User: A proline sits in a loop at the binding site of this target, a DUF2911 domain-containing protein from Flavobacteriia.

The target is: MKSFIFLFAFILFGFLNAQTEASKNNRVSPIDSVEIKLKDSLQVEIVYSRPYLKGREFSKLVPYGQVWRTGANEATVFEINENVVIEGKMLPAGKYSLYTIPGENETIVIFNKDWNQWGTKYNEKRDALRISVPTIRSEESVEQFTIDLDETGAACLVWGNTLFTFHIQNA

The starting minibinder is: EDPLEALFSRYSPEELLAYMERSARAYIRLAFRRRREQGGEVSDESKERRVRTFRQFDRYMPPENPERFSRFILEVIAAQ

Computed backbone of the complex, before any changes:
């Protein structure tokens, strides 16, 4: 059982590396994607642009209490092939843009129905789901905005010294 | 106000501990995965900074298990 999971993750790792190289060649904030297969054929994919700090502070780029496109350029796209539960709340299968409102103690994570748009074209009335999670201040600064998914369904978002996660479970 | 104390008005201790464990695991694994993609290894200094990020939550552990986060984080690092 664990051997099959390791092999699957290894194959996905190779695929993501090839896409990452292509993205780096085309943009100032390269496009990247992360995807994972969870229990019962549930698939989660996040496609986003990865800006760099370049000597700037996170809080100056992303002021607390303001909606952030959670990336750069185009809206971050979150796709699920089945209904899920995120932090205790249901989200139907489909494509969403992923926005956040980082705060000093809590971050609001927003899944919005308008996914095919420039990242700053946010319309709150199109929100499908909002959840809140604690904001963690890390001691290690991450230069390039990074999103990862792991096999437990944790989505981890980190840039600079700001870190937060949300948990995706089968419905 | 202490950021952790502000969170206890919104979350039970059990909810916060589960969130912090899940977050620590994901964050540490992210560091190792991304560093391997670059052809390198996570330095001892980076490992220590990641431990420090979460060690502060030990003070909220039950007295029976006062170093729960520290041990958990070291186990996650060792498994990488």
């Amino acid at each position: 059982m664990k051997s099959f999971i390791f092999l699957f993750a290894f194959i996905l790792f190779g695929f993501l590396n090839a896409q990452t190289e292509a993205s780096k060649n085309n943009r100032v904030s390269p496009i990247d994607s992360v995807e994972i297969k969870l229990k019962d054929s549930l698939q989660v994919e996040i496609v986003y642009s990865r800006p760099y700090l370049k000597g700037r502070e996170f809080s100056k780029l992303v002021p607390y209490g303001q909606v952030w496109r959670t990336g750069a350029n185009e809206a971050t796209v979150f796709e699920i092939n089945e209904n899920v539960v995120i932090e205790g709340k249901m989200l139907p299968a489909g494509k969403y843009s992923l926005y956040t409102i980082p705060g000093e103690n809590e971050t609001i994570v927003i899944f919005n129905k308008d996914w095919n748009q420039w990242g700053t074209k946010y319309n709150e009335k199109r929100d499908a789901l909002r959840i809140s999670v604690p904001t963690i201040r890390s001691e290690e600064s991450v230069e390039q905005f990074t999103i990862d998914l792991d096999e437990t369904g944790a989505a981890c978002l980190v840039w600079g010294n700001t870190l937060f996660t949300f948990h995706i479970q089968n419905a | 106000e202490d950021p952790l104390e502000a969170l206890f008005s919104r979350y039970s201790p059990e909810e916060l501990l589960a969130y912090m464990e899940r977050s620590a695991r994901a964050y540490i694994r992210l560091a190792f995965r991304r560093r391997r993609e670059q052809g390198g290894e996570v330095s001892d200094e980076s490992k220590e900074r990641r431990v420090r990020t979460f060690r502060q939550f030990d003070r909220y552990m039950p007295p029976e298990n006062p170093e729960r986060f520290s041990r958990f984080i070291l186990e996650v690092i060792a498994a990488q």

How do they meet?

Model: That proline, target Pro134, touches binder Leu7, Tyr11 and Tyr19. The binder's second helix lies across the target's strands, and several binder arginines pair with acidic target residues. All structures and binding outcomes here are computed predictions, not measurements.

User: The first step changes binder arginine 10 to tyrosine and arginine 29 to glutamate. Is binding tighter or looser?

Model: Far looser, by prediction. Binder Arg10 and Arg29 originally form salt bridges with target Glu106 and Glu151, respectively. The variant has no reliable pose, but losing both positive charges and putting an acid near Glu151 is a plausible cause. The start remains the running best.

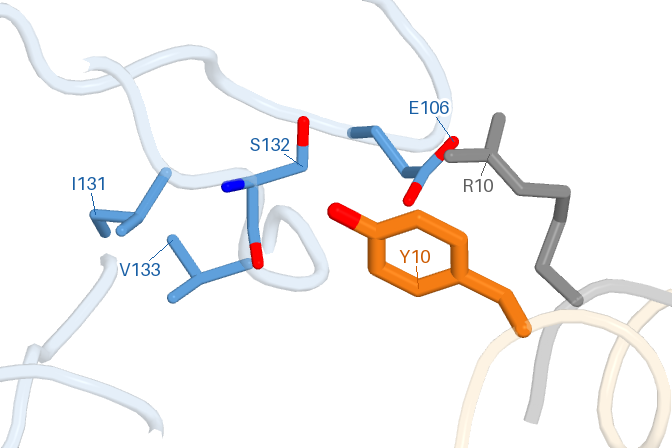
Arginine 10 to tyrosine is overlaid on the earlier pose near target Glu106 and Ser132, with the old side chain gray, the new orange and target residues blue. In every panel, a dashed line is a polar contact in that particular model; only those that persist from model to model count as bonds in the text.

User: Does changing glutamate 37 to proline and arginine 52 to methionine strengthen, weaken or preserve binding?

Model: It weakens it greatly, by this estimate, so neither stays. Methionine cannot keep binder Arg52's salt bridge to target Glu139. Binder Glu37 has no stable contact, but proline could distort the second helix. The variant cannot be placed with confidence, so both explanations are tentative.

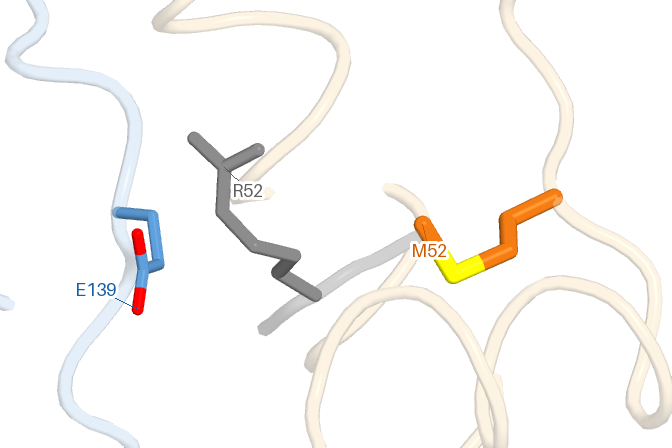
Arginine 52 to methionine is overlaid on the earlier pose beside target Glu139.

User: What happens to affinity with tyrosine 11 to arginine and leucine 30 to arginine?

Model: Predicted affinity holds about steady, and the start is kept. Binder loop position 11 trades contacts with target Glu106, Ser132 and Pro134 for a salt bridge to Glu87. Position 30 keeps target Thr146 and Asp148 but loses Cys156 and Val158. The new charge pair may offset the losses.

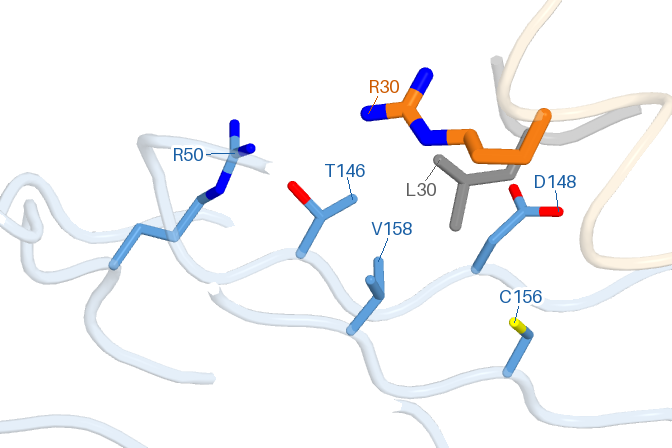
Leucine 30 to arginine is shown with target Thr146, Asp148, Cys156 and Val158.

User: True or false: changing tyrosine 19 to threonine and glutamate 37 to asparagine impairs recognition?

Model: True, predicted recognition is impaired, and both are dropped. Binder Tyr19 rests against target Val133, Pro134, Ile136 and Thr165 and hydrogen-bonds to the target backbone, whereas threonine only grazes target Glu87. Position 37 has no lasting contact either way, making the lost tyrosine the likelier cause.

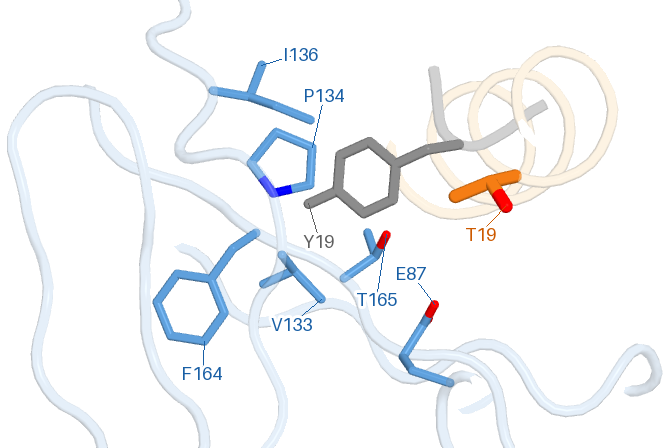
Tyrosine 19 to threonine is shown with target Glu87, Val133, Pro134 and Thr165.

User: With leucine 16 to phenylalanine and leucine 30 to valine, is this a stronger binder or a weaker one?

Model: A much weaker one, as modelled, so the start stands. Binder position 16 loses a faint touch on target Pro134, and Val30 falls short of target Cys156 and Val158. Arginine at 30 loses those same contacts in a tolerated variant, so the contacts do not explain so large a drop.

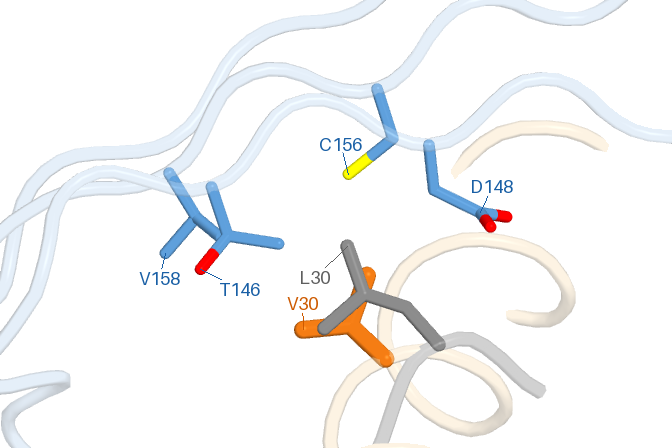
Leucine 30 to valine is shown with target Thr146, Asp148, Cys156 and Val158.

User: What is the net effect of arginine 22 to alanine with threonine 53 to leucine?

Model: A net loss in predicted binding, so neither is kept. Binder position 22 exchanges target Ala154 and His167 for Thr165. In the third helix, position 53 loses its contact with target Ser138 and its hydrogen bond to the Glu139 backbone. The pose also shifts, rearranging binder Tyr19's contacts, so the cause may be spread out.

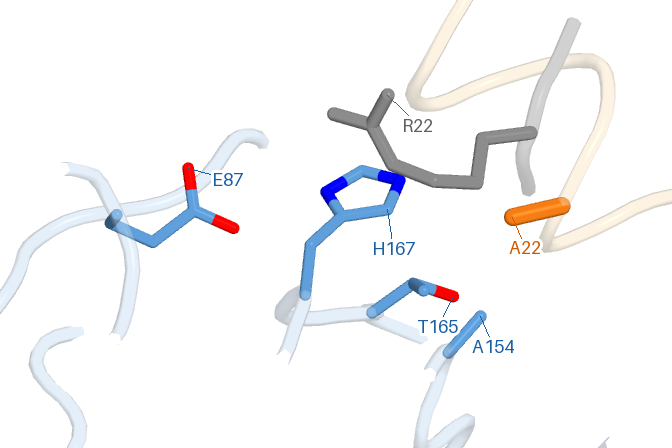
Arginine 22 to alanine is shown with target Ala154, Thr165 and His167.

User: Do alanine 26 to lysine and threonine 53 to histidine make binding tighter or looser?

Model: Much looser, the prediction says, and both are discarded. Binder Ala26 lies against target Cys156, and binder Thr53 against target Ser138. Larger side chains may not fit there, though no dependable pose emerges to confirm it.

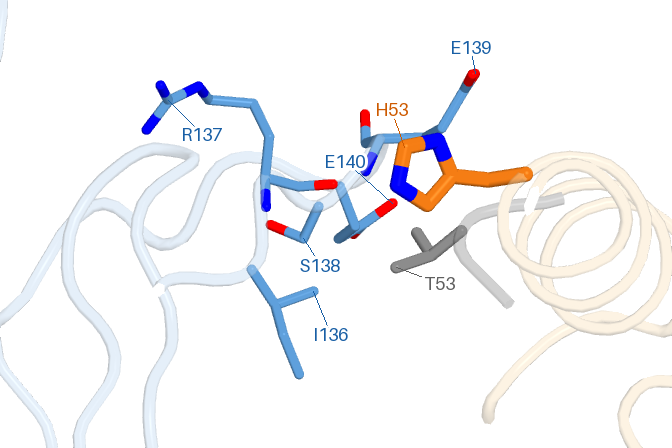
Threonine 53 to histidine is overlaid on the earlier pose near target Ile136, Ser138 and Glu139.

User: What is your estimate for tyrosine 19 to valine with serine 46 to aspartate?

Model: Binding is expected to weaken, leaving the start in place. Of the tyrosine's partners, binder Val19 retains only target Pro134. Position 46 loses its hydrogen bond to target Glu140 and brings negative charge toward an acidic loop. A new salt bridge from binder Arg35 to Glu140 apparently does not compensate.

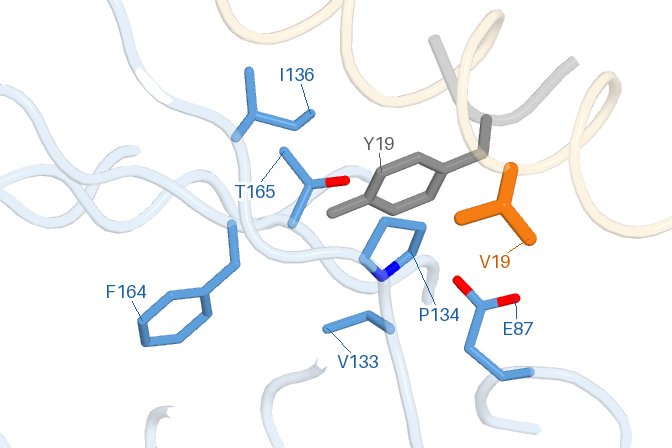
Tyrosine 19 to valine is shown with target Val133, Pro134, Ile136 and Thr165.

User: How does affinity respond to phenylalanine 8 to leucine and serine 9 to arginine?

Model: Predicted affinity rises, and this variant becomes the running best. Neither first-helix position holds a steady target contact before or after, although binder Leu16 now settles against target Pro134. The helices may sit together differently, but direct contacts leave the gain largely unexplained.

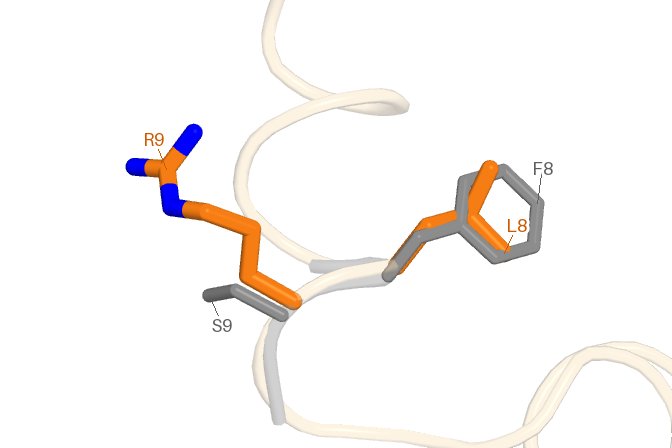
Phenylalanine 8 to leucine and serine 9 to arginine are shown, with no target residue near enough to draw.

User: On that background, changing serine 23 to aspartate and arginine 33 to alanine impairs recognition: true or false?

Model: True, modelled recognition suffers badly, so neither carries forward. Binder Ala33 gives up a salt bridge to target Asp148 and a hydrogen bond to the Leu149 backbone. Binder Asp23 still hydrogen-bonds to target Thr165 but presses a charge against nonpolar Ile136 and Leu163, and the pose shifts. Either substitution could be costly.

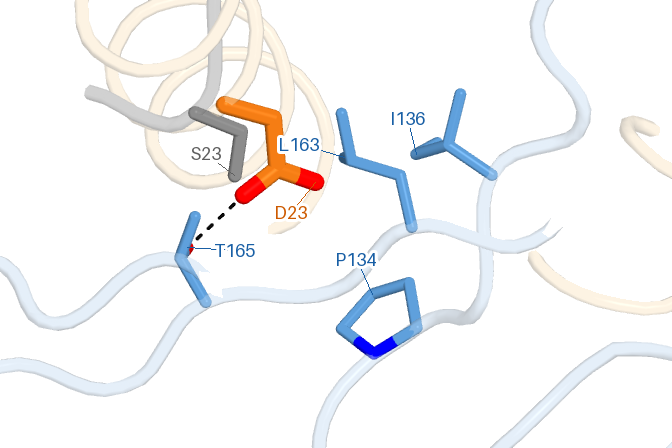
Serine 23 to aspartate is shown with target Ile136, Leu163 and Thr165.

User: Which describes arginine 34 to glutamate with serine 46 to threonine, a stronger binder or a weaker one?

Model: A weaker one, by prediction, so the running best stays. Binder Arg34 pairs with target Asp32 and hydrogen-bonds to the Ile147 backbone, while glutamate merely brushes target Thr146. That loss may outweigh relief from the nearby positive charge of target Arg50. Binder position 46 only skims target Glu140 with either side chain.

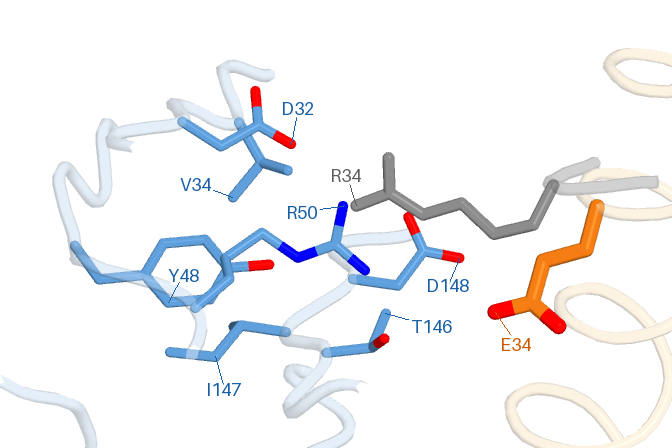
Arginine 34 to glutamate is shown with target Asp32, Arg50, Thr146 and Ile147.

User: What is the net effect of tyrosine 11 to leucine and binder arginine 50 to phenylalanine?

Model: Essentially none on computed binding, and neither is adopted. Binder Leu11 keeps target Pro134 but loses the hydrogen bonds to Glu106 and Ser132, while binder Phe50 has less contact with target Glu140 than arginine does. Those interactions appear dispensable here.

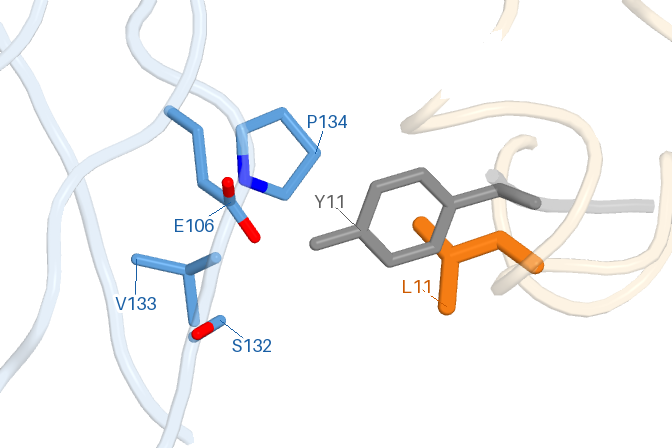
Tyrosine 11 to leucine is shown with target Glu106, Ser132 and Pro134.

User: Is binding tighter or looser with arginine 22 to glutamine and serine 46 to asparagine?

Model: Looser, as predicted, so both are set aside. In the running best, Arg22 forms a salt bridge with target Glu87 and touches His167. Neutral glutamine lies against target Ala154 and Thr165 instead, and binder position 46 loses its light contact with target Glu140. The missing charge pair may contribute.

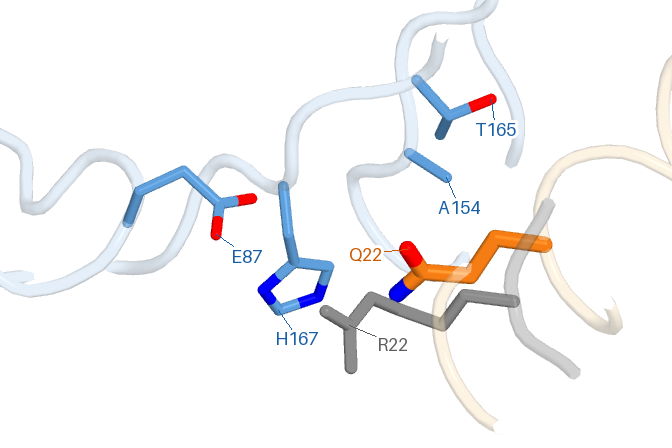
Arginine 22 to glutamine is shown with target Glu87, Ala154, Thr165 and His167.

User: Do leucine 4 to methionine and leucine 7 to tyrosine strengthen, weaken or preserve binding?

Model: They strengthen it, by this estimate, and both join the running best. Binder Met4 reaches target Asn105, where Leu4 has no stable contact. Binder Leu7 touches Asn105 and Pro134, whereas Tyr7 spans target Glu106, Val133 and Pro134 and hydrogen-bonds to Ser132 and Val133. Binder Leu8 also gains Pro134, while binder Tyr11 releases Glu106 and Ser132. A ring with a hydroxyl seems suited to this strand's accessible backbone, though the substitutions share the credit.

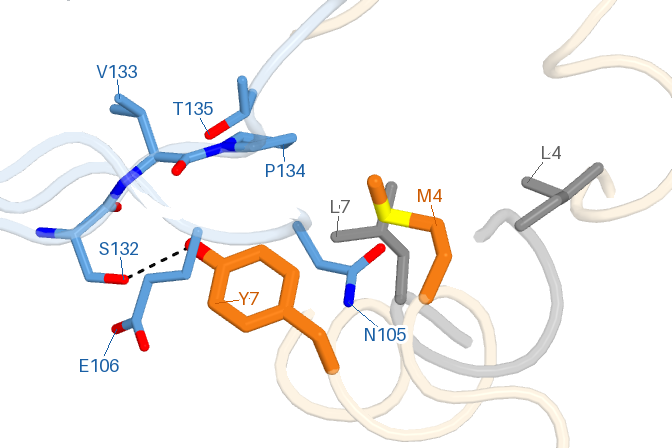
Leucine 7 to tyrosine and leucine 4 to methionine are shown with target Asn105, Glu106, Ser132, Val133 and Pro134.

User: What happens to affinity with serine 23 to alanine and serine 46 to glutamate?

Model: Computed affinity falls, so neither stays. Binder Ala23 loses the hydrogen bond to target Thr165. Binder Glu46 replaces a hydrogen bond to target Glu140 with a like charge beside it, which probably repels.

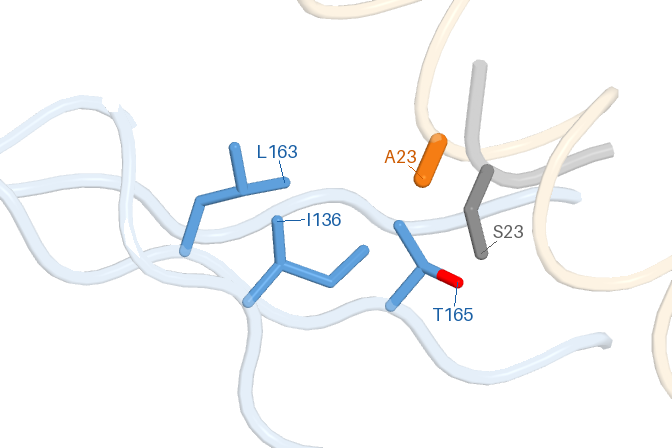
Serine 23 to alanine is shown with target Ile136, Leu163 and Thr165.

User: True or false: changing arginine 9 to serine and serine 23 to alanine impairs recognition?

Model: False, predicted recognition stays about level, and the running best is unchanged. Binder position 9 has no steady contact either way, and Ala23 still rests on target Thr165 without the hydrogen bond. This suggests that Glu46 drives the previous step's loss, and that Arg9 matters little.

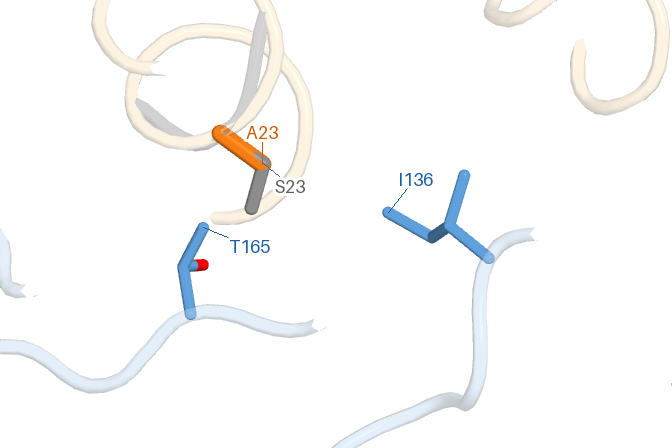
Serine 23 to alanine is shown with target Ile136 and Thr165.

User: Which design is best overall?

Model: The one combining leucine 4 to methionine, leucine 7 to tyrosine, phenylalanine 8 to leucine and serine 9 to arginine. It is predicted to bind far better than the start, with a confidently modelled interface.

Its sequence is: EDPMEAYLRRYSPEELLAYMERSARAYIRLAFRRRREQGGEVSDESKERRVRTFRQFDRYMPPENPERFSRFILEVIAAQ

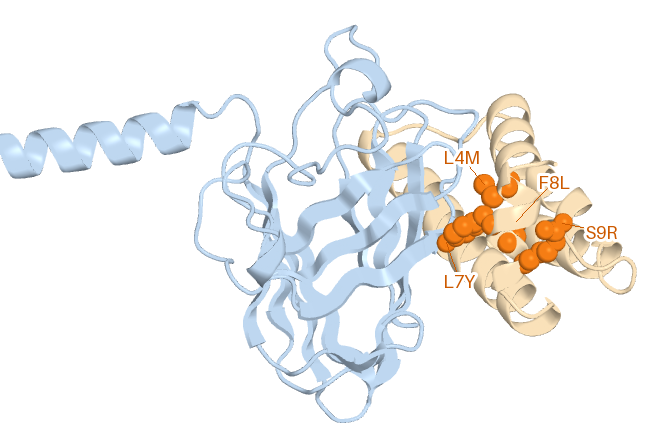
The final complex shows the target in pale blue and the binder in pale orange, with side chains that differ from the start as orange spheres.

User: What does this target want from a binder?

Model: The predictions favor tyrosines at binder positions 7 and 19, packing around target Pro134 and hydrogen-bonding to nearby strands, supported by binder Met4 and Leu8. They favor keeping arginines at 10, 22, 29, 33, 34 and 52 against this acidic surface, and small side chains at close approaches: serine or alanine at 23, alanine at 26, serine at 46 and threonine at 53. Binder Leu30 covers target Thr146 and Val158, although a variant with arginine there holds level, and positions 11 and 50 appear tolerant.

Because substitutions come in pairs, each preference is an inference. The predictions argue against shrinking Tyr19, adding bulk at 26 or 53, putting proline in the second helix, and placing acids at 23, 29, 34 or 46.